The starting design was a 63-residue minibinder directed at the Mu-like prophage protein gp16 from Pseudomonadota. Every effect described here rests on a computed assessment of a predicted complex, so neither structures nor outcomes were measured.

Target sequence: MQQARRSTDSSNTPVNRRALLGLAHMAAKQLRWDDDQRRSIQKTKTGKESLKDMSDNELLDWCWHLKRLGAEIGIPHPPRRGAKSWDRPTTRQLGEIEQLAFQFGWMDGLDDERLNTFIERTTKVESVRFLMRWQATDVISGLRRWRKQIDEKQPEPENA

Starting binder sequence: DEKKELYKFAKKELKKVEKAMEILFRYLYYFGEDSPAYQIIYRLIRALAIYRKILKKLIKILQ

The binder laid two helices across a target helix and the loop following it. From the first helix, Phe25 packed against the target's Phe102, Gly105 and Met107, while Glu18, Met21 and Glu22 also met Met107. Further along, the binder's Leu28 touched the target's Gln103, Tyr29 reached Arg147 and Asp151, and Glu33, in the connecting loop, paired with Arg144.

From the second helix, Tyr38 hydrogen bonded to the target's Gln99 and Gln103, and Tyr42 and Ile45 rested on Phe102. The binder's Arg46, Arg52 and Lys53 formed salt bridges with the target's Glu98, Asp108 and Asp111, respectively. Each variant below was compared with its parent, the best design up to that point.

## Variant 1: position 45

In comparison to the starting design, the binder carrying isoleucine 45 to alanine showed a large gain in predicted affinity. Both side chains, on the second helix, packed against the target's Phe102. With alanine, however, the binder's Ala49 also reached Phe102, Tyr29 met Gln103, and Lys53 hydrogen bonded to the backbone of Asp108, although Glu33 lost its salt bridge with Arg144. The branched isoleucine may have held the helices off the target, whereas a methyl group let them settle. This variant became the parent.

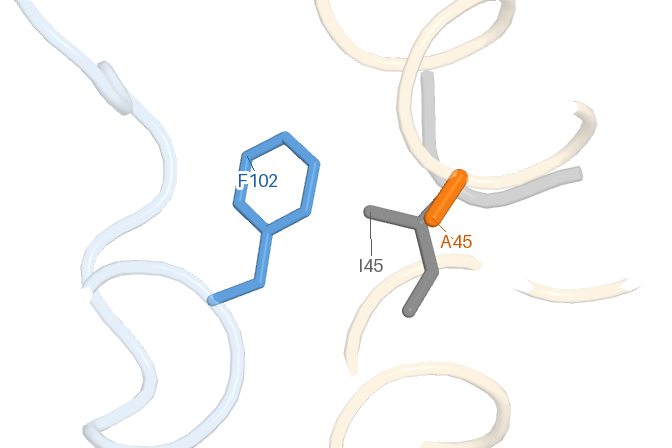
Isoleucine 45 to alanine beside the target's Phe102, with the old side chain in gray, the new one in orange and target residues in blue. In every panel, a dashed line is a polar contact in that particular model; the text follows the consensus of the predictions, so the two can differ.

## Variant 2: position 53

Relative to the parent, lysine 53 to arginine was predicted to bind about the same. Lysine had hydrogen bonded to the backbone of the target's Asp108 and paired with Asp111, while arginine only grazed both. Those specific bonds were apparently dispensable, at least with a positive charge still nearby. The parent was kept.

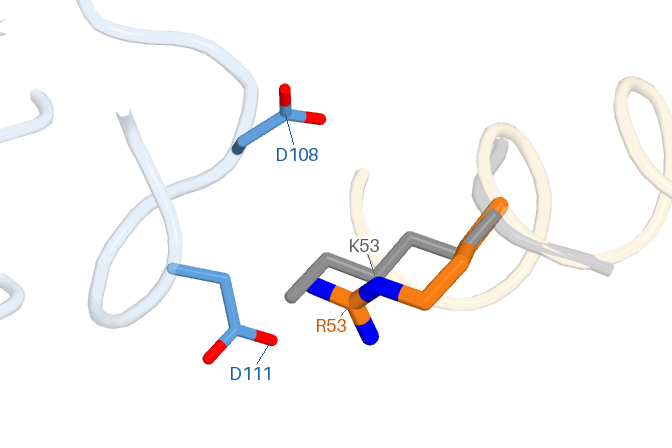
Lysine 53 to arginine, with the target's Asp108 and Asp111.

## Variant 3: position 25

The phenylalanine 25 to tryptophan variant was predicted to bind much more weakly. Phenylalanine had fitted against the target's Phe102, Gly105 and Met107, but with tryptophan the complex could not be modelled reliably. Glycine lets a ring approach the backbone closely, and the larger indole probably exceeded the available space. The mutation was dropped.

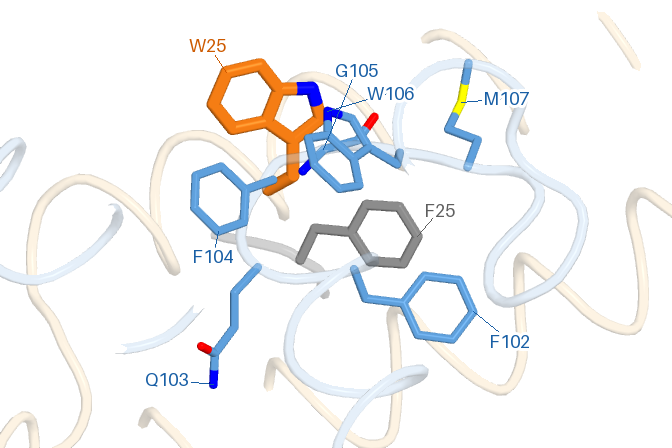
Phenylalanine 25 to tryptophan, with the target's Phe102 through Met107.

## Variant 4: position 29

Compared with the parent, the binder carrying tyrosine 29 to phenylalanine showed essentially no change in predicted affinity. Tyrosine, late in the first helix, had packed on the target's Gln103 and Arg147 and made hydrogen bonds involving Arg147 and Asp151. Phenylalanine touched all three without those bonds, suggesting that the hydroxyl contributed little. The parent was unchanged.

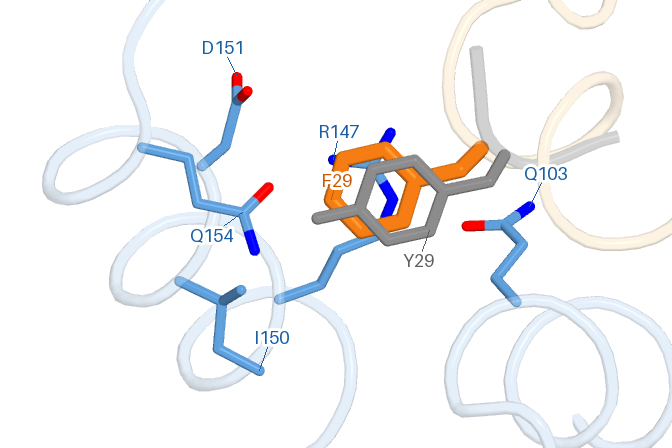
Tyrosine 29 to phenylalanine, with target residues including Gln103, Arg147 and Asp151.

## Variant 5: positions 25, 38, 46 and 56

Together, phenylalanine 25 to tyrosine, tyrosine 38 to histidine, arginine 46 to glutamine and lysine 56 to arginine were predicted to bind far worse than the parent. No dependable placement emerged. The mutations altered the ring beside the target's Phe102, shortened the partner of Gln99 and Gln103, and removed the charge facing Glu98; the binder's Lys56 had only brushed Asp108. This variant alone could not apportion the loss, and it was discarded.

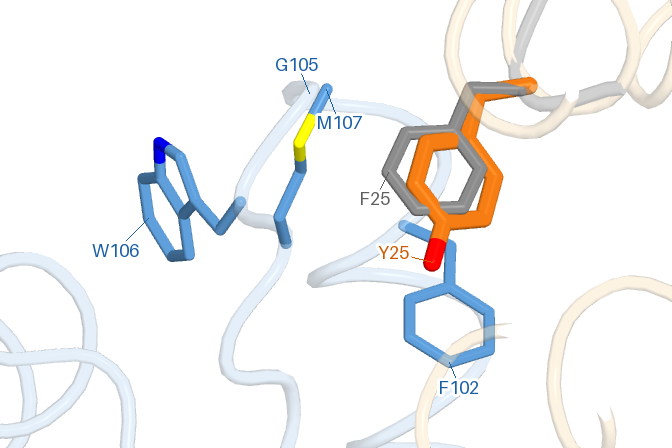
Phenylalanine 25 to tyrosine, with the variant laid onto the parent's pose near the target's Phe102, Gly105, Trp106 and Met107.

## Variant 6: position 52

For the arginine 52 to tyrosine variant, the prediction was much weaker binding. Arginine had done two jobs from the second helix, packing against the target's Met107 and forming a salt bridge with Asp108. A rigid, neutral ring could not supply the charge and may have fitted poorly, though the model was too uncertain to show its contacts. Arg52 stayed.

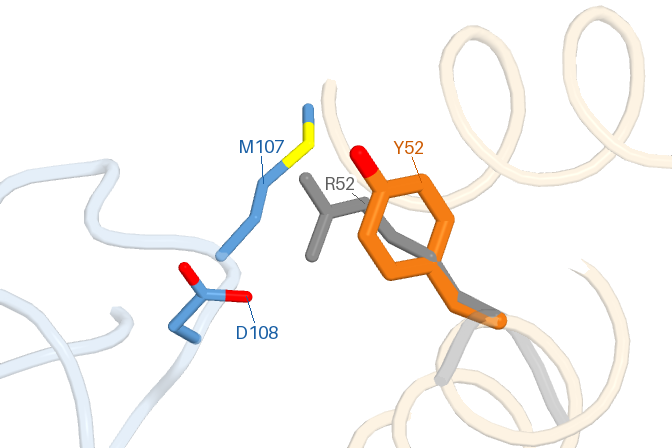
Arginine 52 to tyrosine, superimposed on the parent's pose beside the target's Met107 and Asp108.

## Variant 7: position 25

In comparison to the parent, the binder carrying only phenylalanine 25 to tyrosine showed a large loss of predicted affinity. Tyrosine still packed on the target's Phe102, Gly105 and Met107, so the contacts did not explain the loss. As with tryptophan, the site may have had no room for extra bulk, and burying a hydroxyl without a partner is also costly. The mutation could by itself have accounted for variant 5, and it was not kept.

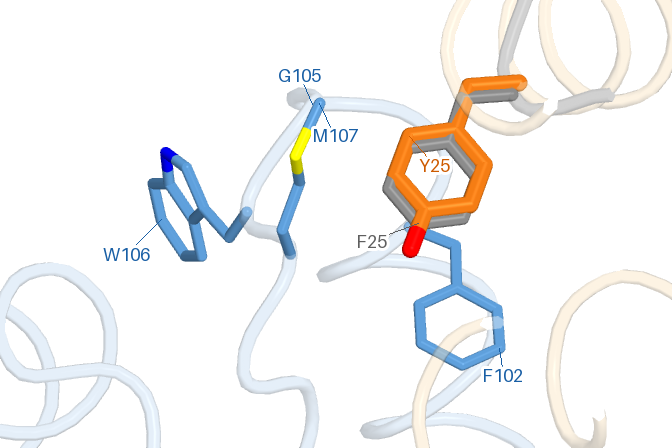
Phenylalanine 25 to tyrosine, with the target's Phe102, Gly105, Trp106 and Met107.

## Variant 8: position 28

Relative to the parent, leucine 28 to tyrosine was expected to bind far worse. Leucine had packed on the target's Phe102, and tyrosine reached Gln103 as well. The binder's Glu33 regained its salt bridge with Arg144, but neighboring Tyr29 lost its packing on Gln103 and its hydrogen bonds with Arg147 and Asp151. The bulky ring probably disturbed the seating of this end of the first helix. The parent was retained.

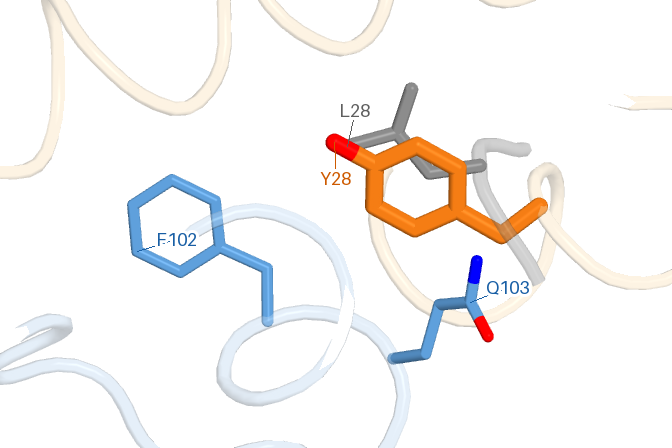
Leucine 28 to tyrosine, with the target's Phe102 and Gln103.

## Variant 9: position 53

The lysine 53 to glutamine variant was predicted to bind about as well as the parent. Glutamine hydrogen bonded to the target's Asp108 but gave up the salt bridge with Asp111, and the binder's Tyr29 lost its backbone hydrogen bond with Arg147. A neutral polar side chain thus seemed sufficient here, though it offered no advantage, and lysine remained.

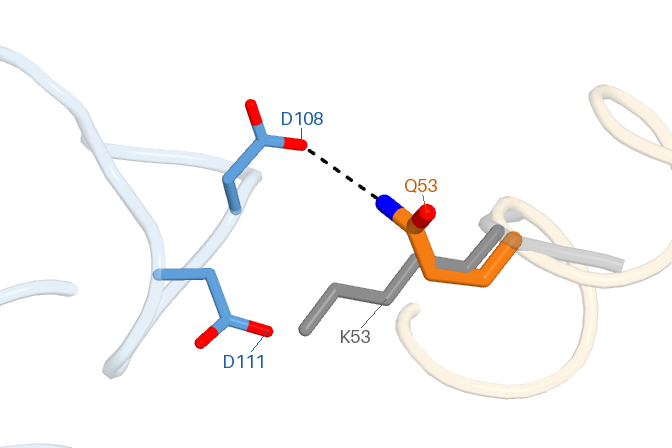
Lysine 53 to glutamine, with the target's Asp108 and Asp111.

## Variant 10: positions 22, 28, 29 and 56

Compared with the parent, the binder carrying glutamate 22 to glutamine, leucine 28 to valine, tyrosine 29 to alanine and lysine 56 to arginine showed a steep fall in predicted affinity. Its position on the target was unresolved. Shrinking residues 28 and 29 plausibly removed packing against the target's Phe102, Gln103 and Arg147, but the changes beside Met107 and Asp108 could not be cleared of blame. None was carried forward.

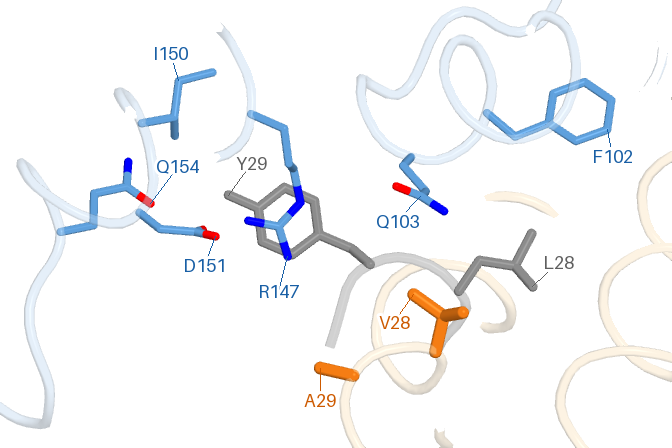
Tyrosine 29 to alanine and leucine 28 to valine, laid onto the parent's pose near target residues including Phe102, Gln103, Arg147 and Asp151.

## Variant 11: position 29

Relative to the parent, tyrosine 29 to arginine was predicted to bind better. Arginine kept the packing on the target's Gln103 and Arg147, lost tyrosine's hydrogen bonds, and placed its charge close to the similarly charged Arg147, which would ordinarily be unfavorable. Meanwhile, the binder's Glu33 recovered its salt bridge with Arg144. A flexible side chain may have eased the fit, but the contacts explained the gain only in part. This variant became the parent.

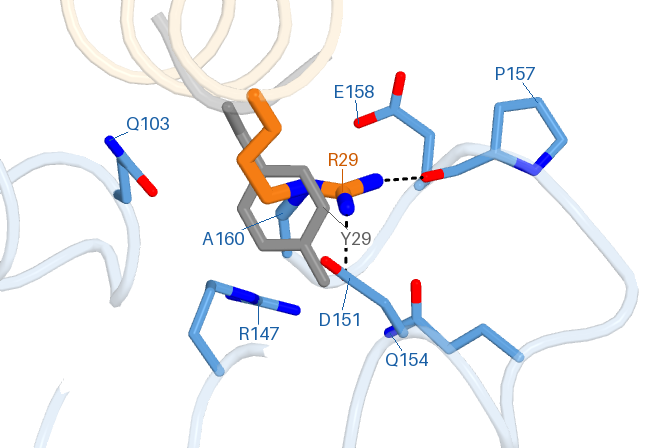
Tyrosine 29 to arginine, with target residues including Gln103, Arg147 and Asp151.

## Variant 12: position 57

The lysine 57 to arginine variant was predicted to bind much as its parent did. Neither side chain, late in the second helix, made a lasting contact with the target, and the charge was conserved. The mutation was not adopted at this step.

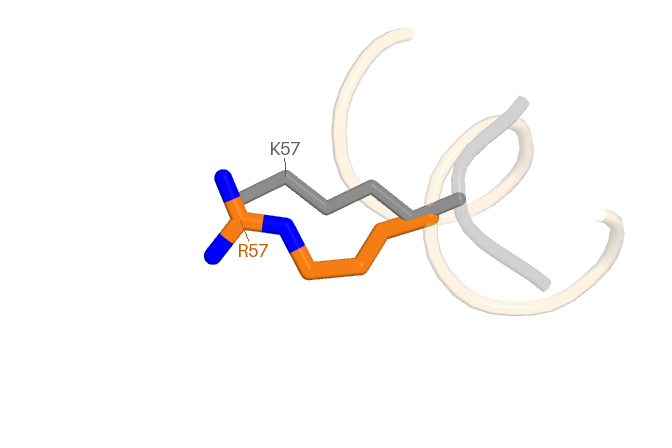
Lysine 57 to arginine, with no target residue close enough to be drawn.

## Variant 13: positions 25, 29, 42 and 52

In comparison to the parent, the binder carrying phenylalanine 25 to valine, arginine 29 to isoleucine, tyrosine 42 to leucine and arginine 52 to alanine showed a large loss of predicted affinity. No trustworthy complex was obtained. Two rings that had packed on the target's Phe102 were gone, as were the groups that bonded to Glu98 and Asp108, and the residue facing Gln103 had changed. The individual costs could not be separated, and the parent stood.

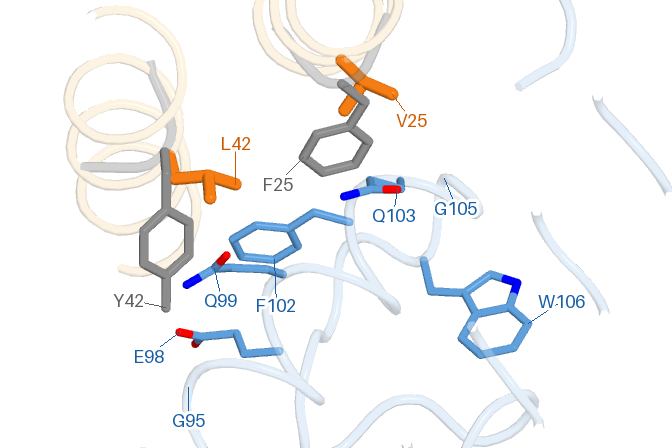
Tyrosine 42 to leucine and phenylalanine 25 to valine, laid onto the parent's pose near target residues including Glu98, Gln99, Phe102 and Gly105.

## Variant 14: position 38

Relative to the parent, tyrosine 38 to leucine was expected to bind worse. Tyrosine had packed on the target's Gln99 and hydrogen bonded to both Gln99 and Gln103. Leucine, shorter and nonpolar, scarcely reached Gln99, and the binder's Glu33 lost its salt bridge with Arg144. The two amides apparently favored a partner with reach and a polar tip, so Tyr38 was kept.

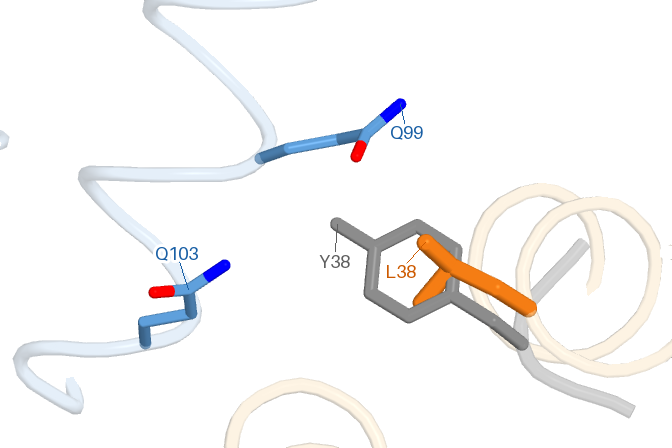
Tyrosine 38 to leucine, with the target's Gln99 and Gln103.

## Variant 15: position 53

For the lysine 53 to aspartate variant, predicted binding was far weaker. Lysine had engaged the target's Asp108 and Asp111, whereas aspartate yielded no credible bound arrangement. Since arginine and glutamine had both been tolerated, repulsion from the two target carboxylates was a likelier cause than the missing salt bridge. The mutation was discarded.

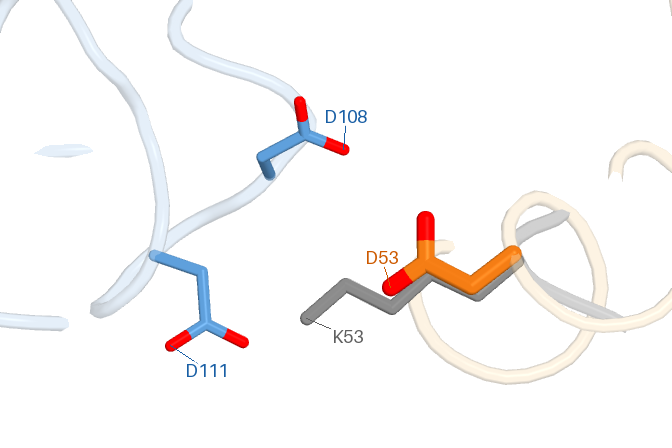
Lysine 53 to aspartate, superimposed on the parent's pose beside the target's Asp108 and Asp111.

## Variant 16: positions 28, 32, 49 and 57

Compared with the parent, the binder carrying leucine 28 to methionine, glycine 32 to proline, alanine 49 to serine and lysine 57 to arginine showed a gain in predicted affinity. Methionine kept the contact with the target's Phe102 and extended to Gln99. Serine also stayed on Phe102 and added a hydrogen bond to the backbone of Met107, while the binder's Glu33 gained one to Gln103.

Residues 32 and 57 had no persistent target contact before or after, although proline may have stiffened the binder's loop. Arg57 had made no evident difference alone, but the credit could not be assigned among the mutations. All four passed into the new parent.

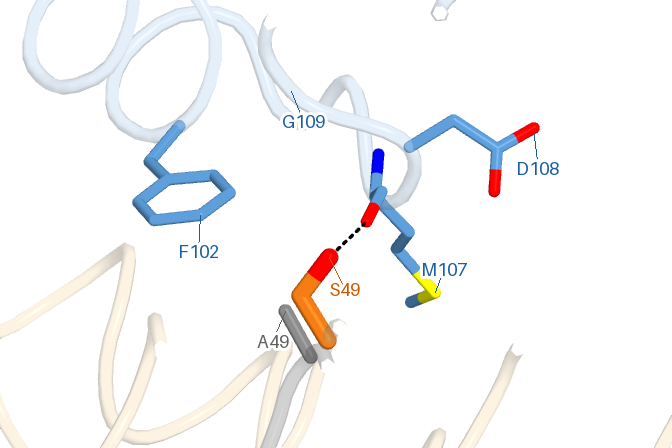
Alanine 49 to serine, with the target's Phe102, Met107, Asp108 and Gly109.

## Variant 17: position 21

Relative to the parent, methionine 21 to glutamine was predicted to bind worse. Both side chains packed on the target's Met107 from the first helix, so the contacts alone did not account for the difference. A polar amide was presumably a poorer neighbor for that hydrophobic residue than a thioether. Met21 was retained.

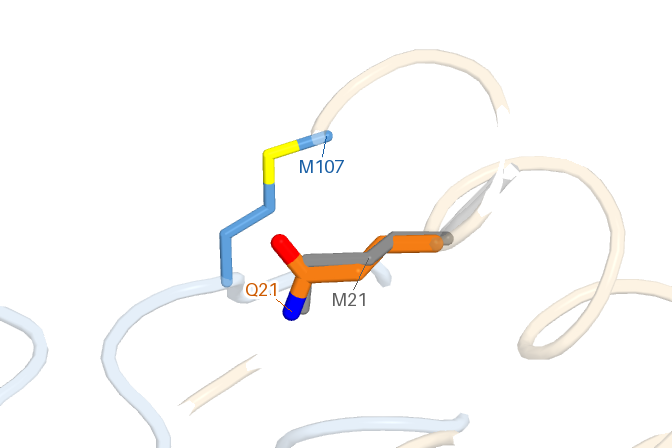
Methionine 21 to glutamine, with the target's Met107.

## The resulting design

The best design was variant 16, which carried Met28, Arg29, Pro32, Ala45, Ser49 and Arg57. Its interface was modelled with confidence, and it was predicted to bind far better than the starting design.

Final binder sequence: DEKKELYKFAKKELKKVEKAMEILFRYMRYFPEDSPAYQIIYRLARALSIYRKILKRLIKILQ

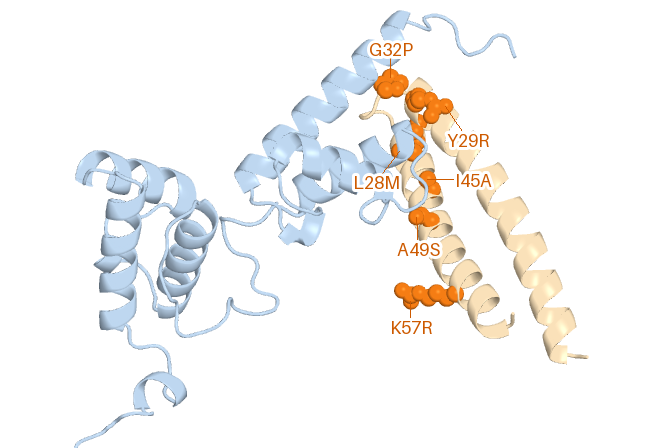
The final complex, with the target in pale blue, the binder in pale orange and side chains that differ from the start as orange spheres.

## What the target favored

The predictions favored close, largely hydrophobic packing around the target's Phe102 and Met107. On the binder, this meant phenylalanine at 25, methionine at 21 and a small side chain at 45. Methionine at 28 and serine at 49 suited the same surface, though they were tested only as part of a group.

Around this core, the predictions favored tyrosine at binder position 38 for the target's Gln99 and Gln103, arginine at 52 for Met107 and Asp108, and arginine over an aromatic ring at 29. Position 53 accepted a positive or neutral polar side chain. The binder's Tyr42 and Arg46 engaged Glu98 in the final model, but neither was tested alone.

The changes to avoid, by the same predictions, were a larger ring at 25, tyrosine at 28 or 52, extra bulk at 45, a polar amide at 21, leucine at 38, and a negative charge at 53 facing the target's Asp108 and Asp111.